# Reading a nanobody interface, substitution by substitution

Our target is an RlpA-like double-psi beta-barrel domain-containing protein from Metarhizium.

Target sequence: MYSITTAVAAILALTLTAKAQTISGQFTHYDIGLVACGETHDNTEMVAAISKDRFGPSTTLCGRKLRIHYEDKSAEVTIVDSCQDCSSSSLDLSPAAFTALVGSHEPGRVDGTWEFI

Starting nanobody, numbered sequentially along the chain: QVQLVESGGGLVQAGGSLKVSCAASGRTDSIYFMAWFRQAPGKEREFVSGIFWFGVTHYADSVKGRFTISRDNTKNTVSLQMDSLKPEDTAVYYCAAHLRGAGSSLLREENYYWGQGTQVTVSS

The predicted pose of the binder on its target:
């Protein structure tokens, strides 16, 4: 009788420990327009391109949200695009998203962290 | 490092149909987006239609429902089927390809590789 109850508790504990992993990588920025997720966006939107290897050959990640961090700032972005030569740890951000973290577009590339949410 | 060759342009009557094609060579496995642009005399070049490497398509509003873009991955060929043609569709049609690295934009013409263009003329 109590072996069934123990197995349920262990399964729930394992699922709680599999929470989001923080990824260290680089952020760049680009002008937004037509994007791989099939819609048109603009530079004022909080959106990002993820690497080609994570994006894959479908729209599965389209609309998925990320939390991005730089120094003492963070923001939320939506995946809408693929970056074909980005490493799997890097993101290509909209100007709005990059400016929200960094304060300007002057840096072409910064180090930061991010996770899926 | 991508070469593009258009074909299939010509003269057609209003209401007619025409198909233009673009054959790509070179670094074709790196292509992110292939597109058709067009330029009428005295006008700026404008986006017509495009297709991403995995098959998602986009169309300018002026051609939606009339034009169909398709890709043959085995031949590295992109085609534009143009139905219900109007005199205002008269232009040189350019094939373009984009590799989309970090920081590059689909909005900037300098980020594309360009074909030589093919003339489409629609008579009334």
């Amino acid at each position: 009788m109590y072996s069934i109850t123990t197995a349920v508790a262990a399964i729930l504990a394992l699922t709680l420990t599999a929470k989001a992993q923080t990824i260290s990588g680089q952020f760049t920025h680009y002008d937004i327009g037509l994007v791989a997720c099939g819609e048109t966006h603009d530079n004022t939107e909080m959106v990002a391109a993820i690497s080609k290897d994570r994006f894959g050959p479908s729209t599965t990640l389209c609309g998925r949200k990320l939390r991005i961090h730089y120094e003492d700032k963070s923001a939320e972005v939506t995946i809408v695009d693929s970056c074909q030569d980005c490493s799997s740890s890097s993101l290509d951000l909209s100007p709005a998203a990059f400016t929200a973290l960094v304060g300007s577009h002057e840096p072409g590339r910064v180090d930061g962290t991010w996770e899926f949410i | 490092q991508v070469q593009l060759v258009e074909s299939g342009g010509g003269l057609v009557q209003a209401g007619g149909s025409l198909k233009v094609s673009c054959a790509a060579s070179g670094r074709t496995d790196s292509i992110y987006f292939m597109a058709w642009f067009r330029q009428a005399p005295g006008k700026e070049r404008e986006f017509v239609s495009g297709i991403f490497w995995f098959g998602v398509t986009h169309y300018a509003d002026s051609v939606k429902g009339r034009f169909t873009i398709s890709r043959d991955n085995t031949k590295n060929t992109v085609s534009l089927q143009m139905d219900s043609l109007k005199p205002e569709d008269t232009a040189v049609y350019y094939c373009a390809a984009h590799l989309r690295g970090a920081g590059s934009s689909l909005l900037r013409e300098e980020n594309y590789y360009w074909g030589q263009g093919t003339q489409v003329t629609v008579s009334s």

Every structure and binding outcome here is a computer prediction, with no measurement behind it.

## 1. G103R+S104L

We begin in CDR3 with G103R+S104L, and predicted binding is reduced against our reference, the starting design. R103 keeps glycine's backbone hydrogen bond to target D92 and reaches target T28 and G108. L104, like serine, only grazes target Y30. The contacts don't explain the decline.

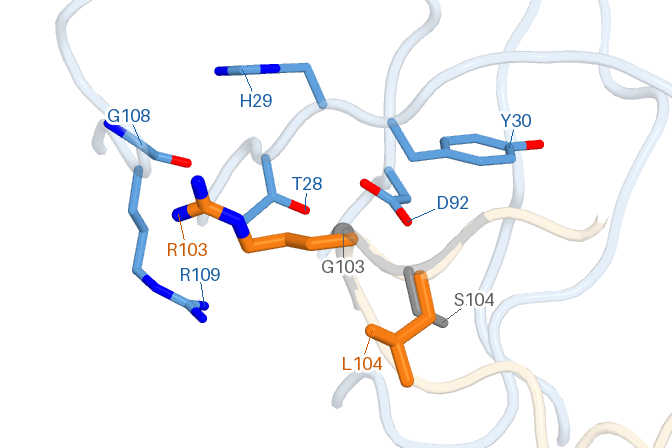
G103R+S104L near target T28, Y30 and D92, with old side chains gray, new ones orange and target residues blue. Throughout, dashed lines are the polar contacts of just the one model drawn; a bond that most other predictions lack is treated as absent in the text.

## 2. R100I+L107Y

This CDR3 pair is predicted to weaken binding greatly. R100 forms salt bridges with target D81 and D92 and hydrogen bonds with target Y30 and the Q84 backbone. Isoleucine gives up all of these and meets target K52 instead. Y107 adds target L34 to leucine's contact with G33, but leaving two aspartates without their positive partner probably matters more.

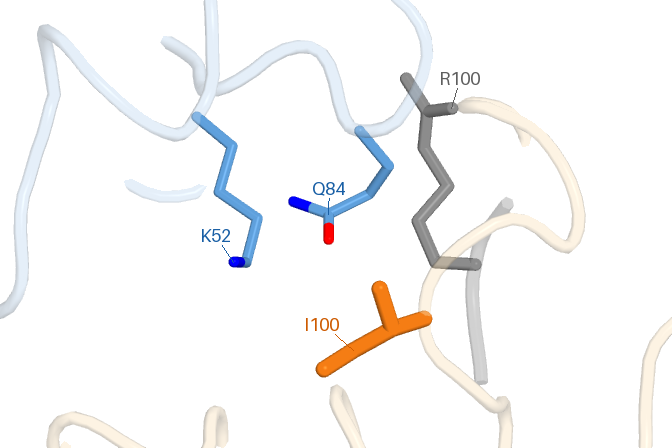
R100I with target K52 and Q84, the old binder laid onto the new pose.

## 3. F54N+H58Y

Moving to CDR2, F54N+H58Y leaves predicted binding essentially unchanged, so the reference stays. F54 covers target A36, F55 and P57 through T59, whereas asparagine offers just a hydrogen bond to the A36 backbone. Y58 keeps histidine's contacts and adds hydrogen bonds to the target backbone at V35 and E39. Gain and loss may cancel.

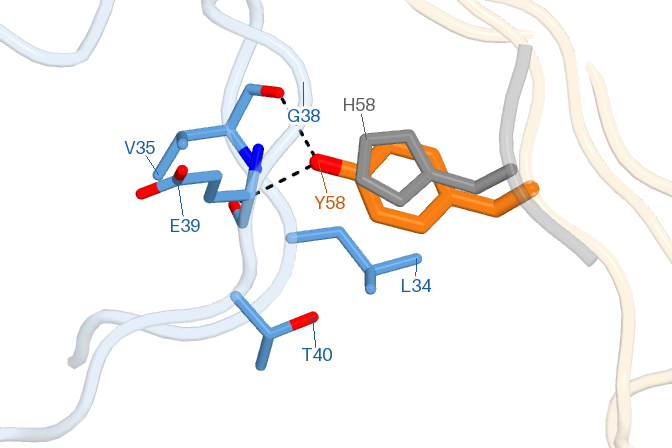
H58Y beside target L34, V35, G38 and E39.

## 4. L99M+G101L

With L99M+G101L in CDR3, predicted binding is improved, and this candidate becomes the reference. Methionine, like leucine, merely brushes target Q84. At 101, leucine rests against target D85, which glycine hardly reached. That added surface may help, even as binder H58 loses target G38 and E39, but we cannot separate the two substitutions.

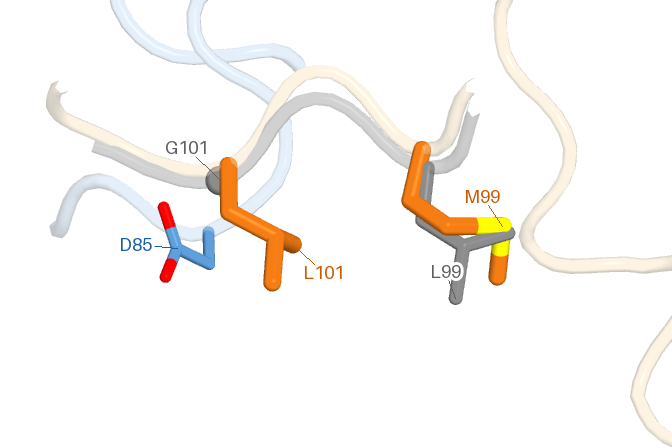
L99M+G101L with target D85.

## 5. G103T+S105V

Staying in CDR3, G103T+S105V is far inferior by the score. T103 trades the backbone hydrogen bond with target D92 for one with D81, and touches target Y30 and L34. Valine lacks the hydroxyl that lets S105 bond to the target D31 backbone, and makes no lasting contact. The pose shifts, suggesting that this stretch needs small residues to sit in place.

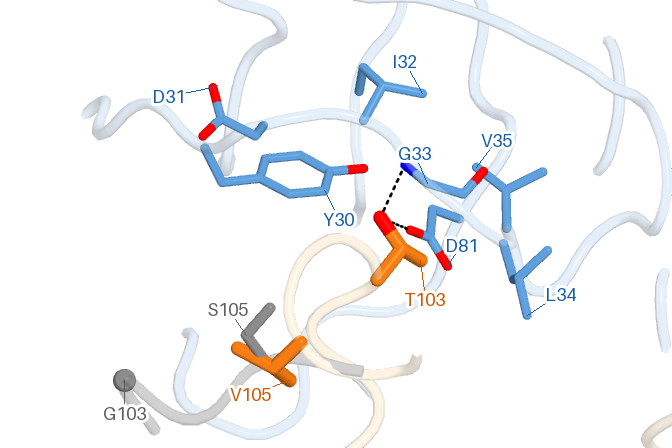
G103T+S105V near target Y30, D31, L34 and D81, the old binder laid onto the new pose.

## 6. H58W+L106Y

H58W+L106Y, spanning CDR2 and CDR3, is computed to be unfavorable. W58 extends beyond target L34 to G38, E39 and T40, and bonds to the V35 backbone. Y106 meets target L34, as leucine does. Meanwhile, binder Y32 exchanges target A36 and D81 for K52 and S82. Perhaps the larger rings disturb the fit elsewhere.

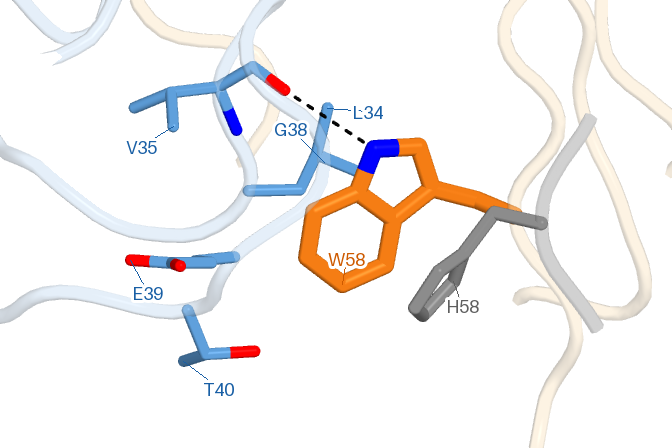
H58W alongside target L34, V35, G38, E39 and T40.

## 7. F54Y+A102P

Next comes F54Y+A102P, which is expected to be a much weaker binder. In CDR2, Y54 gains a hydrogen bond to the target A36 backbone but loses target F55 and S58. In CDR3, P102 touches target C83, D85 and C86, yet alanine's backbone hydrogen bond to D85 disappears. Proline has no amide hydrogen to donate, which may contribute.

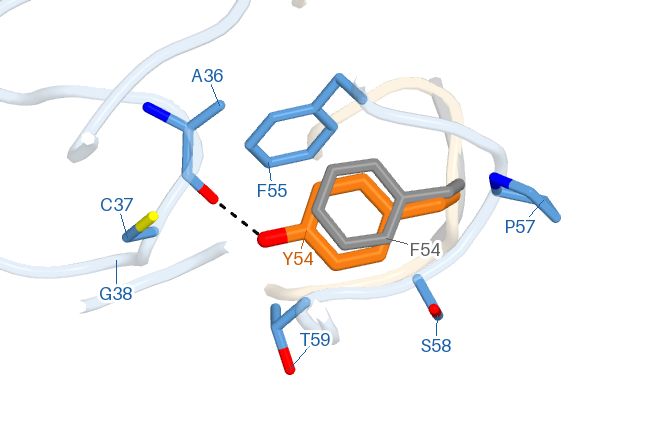
F54Y among target A36, F55, P57, S58 and T59.

## 8. Y32H+F52Q

Y32H+F52Q is predicted to strengthen binding, giving us a new reference. In CDR1, histidine keeps target Q84, leaves A36 and D81, and instead touches K52 and hydrogen-bonds to S82. In CDR2, glutamine keeps target A36 but releases L34 and V35. Binder S30 gains a backbone hydrogen bond to target Q84, and framework F47 reaches target L34. The benefit may lie in this wider rearrangement.

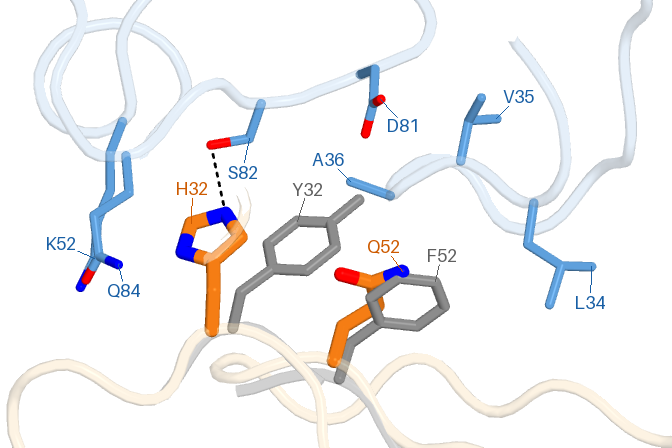
Y32H+F52Q with target L34, V35, A36, K52, S82 and Q84.

## 9. S30Y+S104P

For S30Y+S104P, predicted binding is sharply reduced. The candidate cannot be placed reliably, so we reason from the reference. There, S30 in CDR1 bonds through its backbone to target Q84, and S104 in CDR3 skims target Y30. A bulky ring or a backbone-restricting proline could upset either loop.

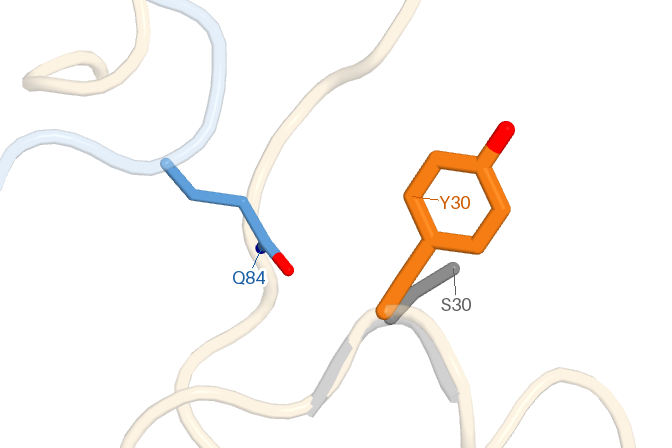
S30Y near target Q84, the variant laid onto the earlier design's pose.

## 10. Q52D+L107F

Q52D+L107F is computed to be strongly unfavorable, and its position on the target is uncertain. Aspartate would bring a charge to where Q52 meets nonpolar target A36. Phenylalanine would need more room than L107 takes beside target G33. Either could be responsible.

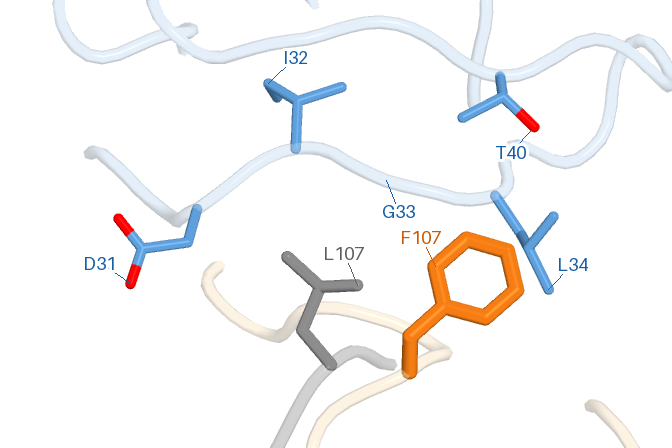
L107F near target I32, G33 and L34, the variant laid onto the earlier design's pose.

## 11. Q52D+S105D

Now Q52D returns with S105D, and the candidate is far inferior by the score, again without a dependable pose. Besides placing charge by target A36, it swaps the serine that bonds to target D31 for a second aspartate. Repulsion is plausible, although neutral valine also fared poorly, so losing the small hydroxyl side chain may be the broader problem.

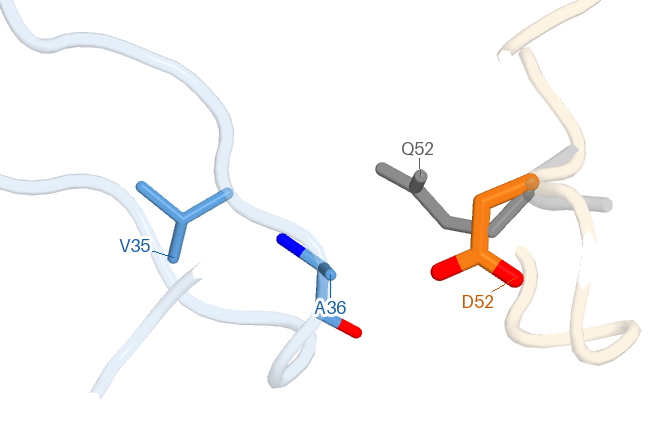
Q52D beside target V35 and A36, the variant laid onto the earlier design's pose.

## 12. F54E+R100H

Combining F54E with R100H is predicted to weaken binding severely. No convincing complex emerges. Glutamate replaces the ring lying against target F55 and P57 with a charge. Histidine, shorter than arginine and mostly neutral, is unlikely to bridge target D81 and D92.

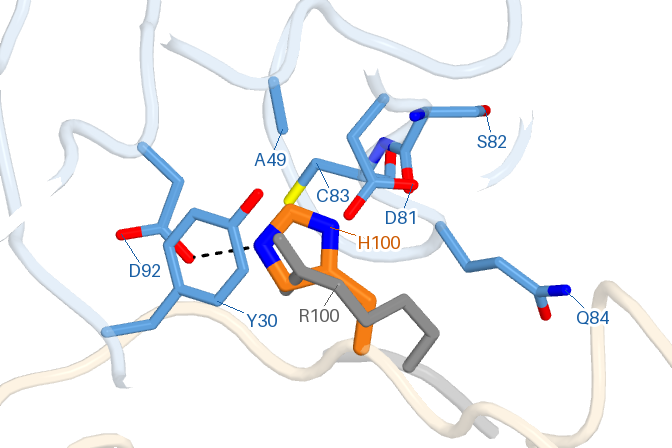
R100H with target Y30, D81, Q84 and D92.

## 13. R100N+L107P

R100N+L107P is expected to bind far more weakly, and its placement is unresolved. Asparagine can hydrogen-bond but cannot offer target D81 and D92 a positive charge. Proline may also bend CDR3 where L107 meets target G33. Every replacement of R100 accompanies a large decline, though always with a second substitution.

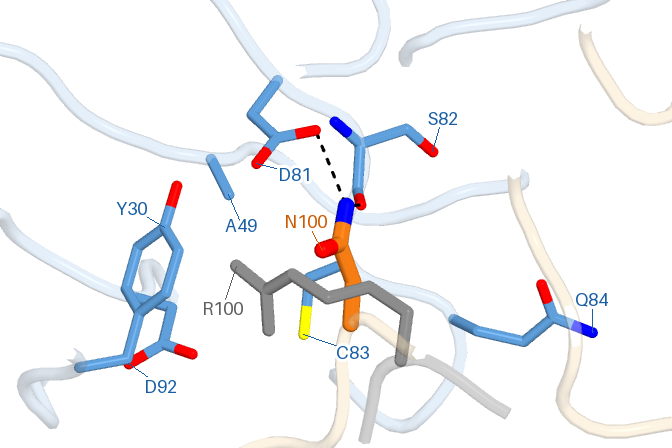
R100N with target Y30, D81, Q84 and D92.

## 14. H32I+S105Q

With H32I+S105Q, predicted binding is greatly reduced, and we have no trustworthy pose. Isoleucine cannot reproduce histidine's side-chain hydrogen bond to target S82. Glutamine is polar, but may be too long to take serine's place against target D31.

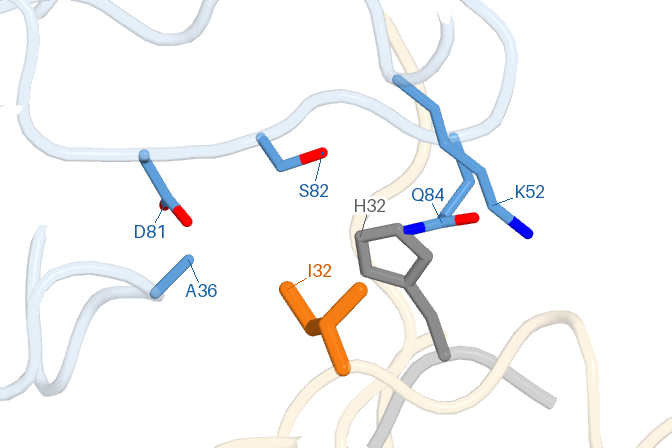
H32I among target K52, S82 and Q84.

## 15. Q52F+A102V

Q52F+A102V is superior by the score and becomes the reference. Restoring F52 recovers target V35 alongside A36. V102 reaches target T28, C83, D85 and C86 and, unlike proline, preserves the backbone hydrogen bond to D85. Added nonpolar contact at both sites plausibly outweighs the hydrogen bonds lost from binder H32 to target S82 and binder R100 to target Y30.

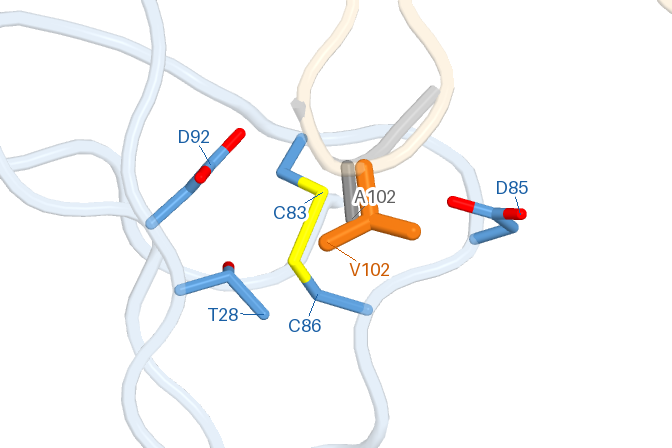
A102V with target T28, C83, D85 and C86.

## What the predictions favor

Candidate 15 is our best design, carrying Y32H+L99M+G101L+A102V. It has a confidently modelled interface and is expected to be a much stronger binder than the starting nanobody.

Final sequence: QVQLVESGGGLVQAGGSLKVSCAASGRTDSIHFMAWFRQAPGKEREFVSGIFWFGVTHYADSVKGRFTISRDNTKNTVSLQMDSLKPEDTAVYYCAAHMRLVGSSLLREENYYWGQGTQVTVSS

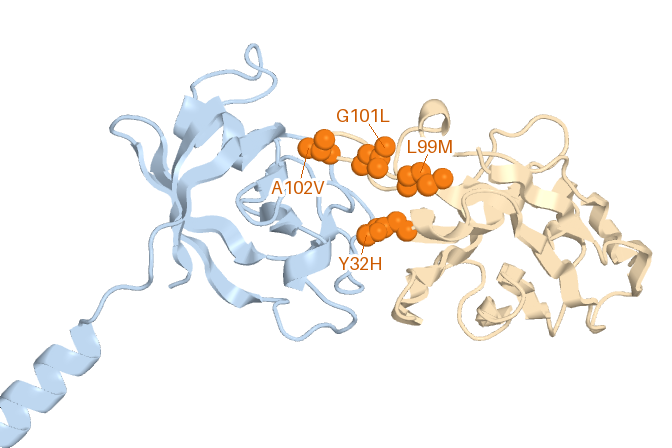
The final complex, with the target pale blue, the binder pale orange and side chains that differ from the start as orange spheres.

Because the substitutions come in pairs, our preferences for individual positions are inferences. In CDR3, the predictions favor arginine at 100, facing target D81 and D92. Around it, they favor hydrophobic residues at 99, 101 and 102, with backbone hydrogen bonds to target Q84 and D85. G103 and S105 suit the close approach to target D92 and D31, and leucines at 106 and 107 cover target I32 through L34.

In CDR2, the favored design has aromatic F52, W53 and F54 against target V35, A36, F55 and P57, although asparagine at 54 is tolerated alongside Y58. H58 meets target L34 and E39, while in CDR1, H32 sits against target K52, S82 and Q84.

The predictions argue against replacing R100, enlarging residues 103 to 107, putting proline into CDR3, or adding acidic side chains at 52, 54 or 105. They favor extra nonpolar contact that leaves the salt bridges and CDR3's backbone hydrogen bonds intact.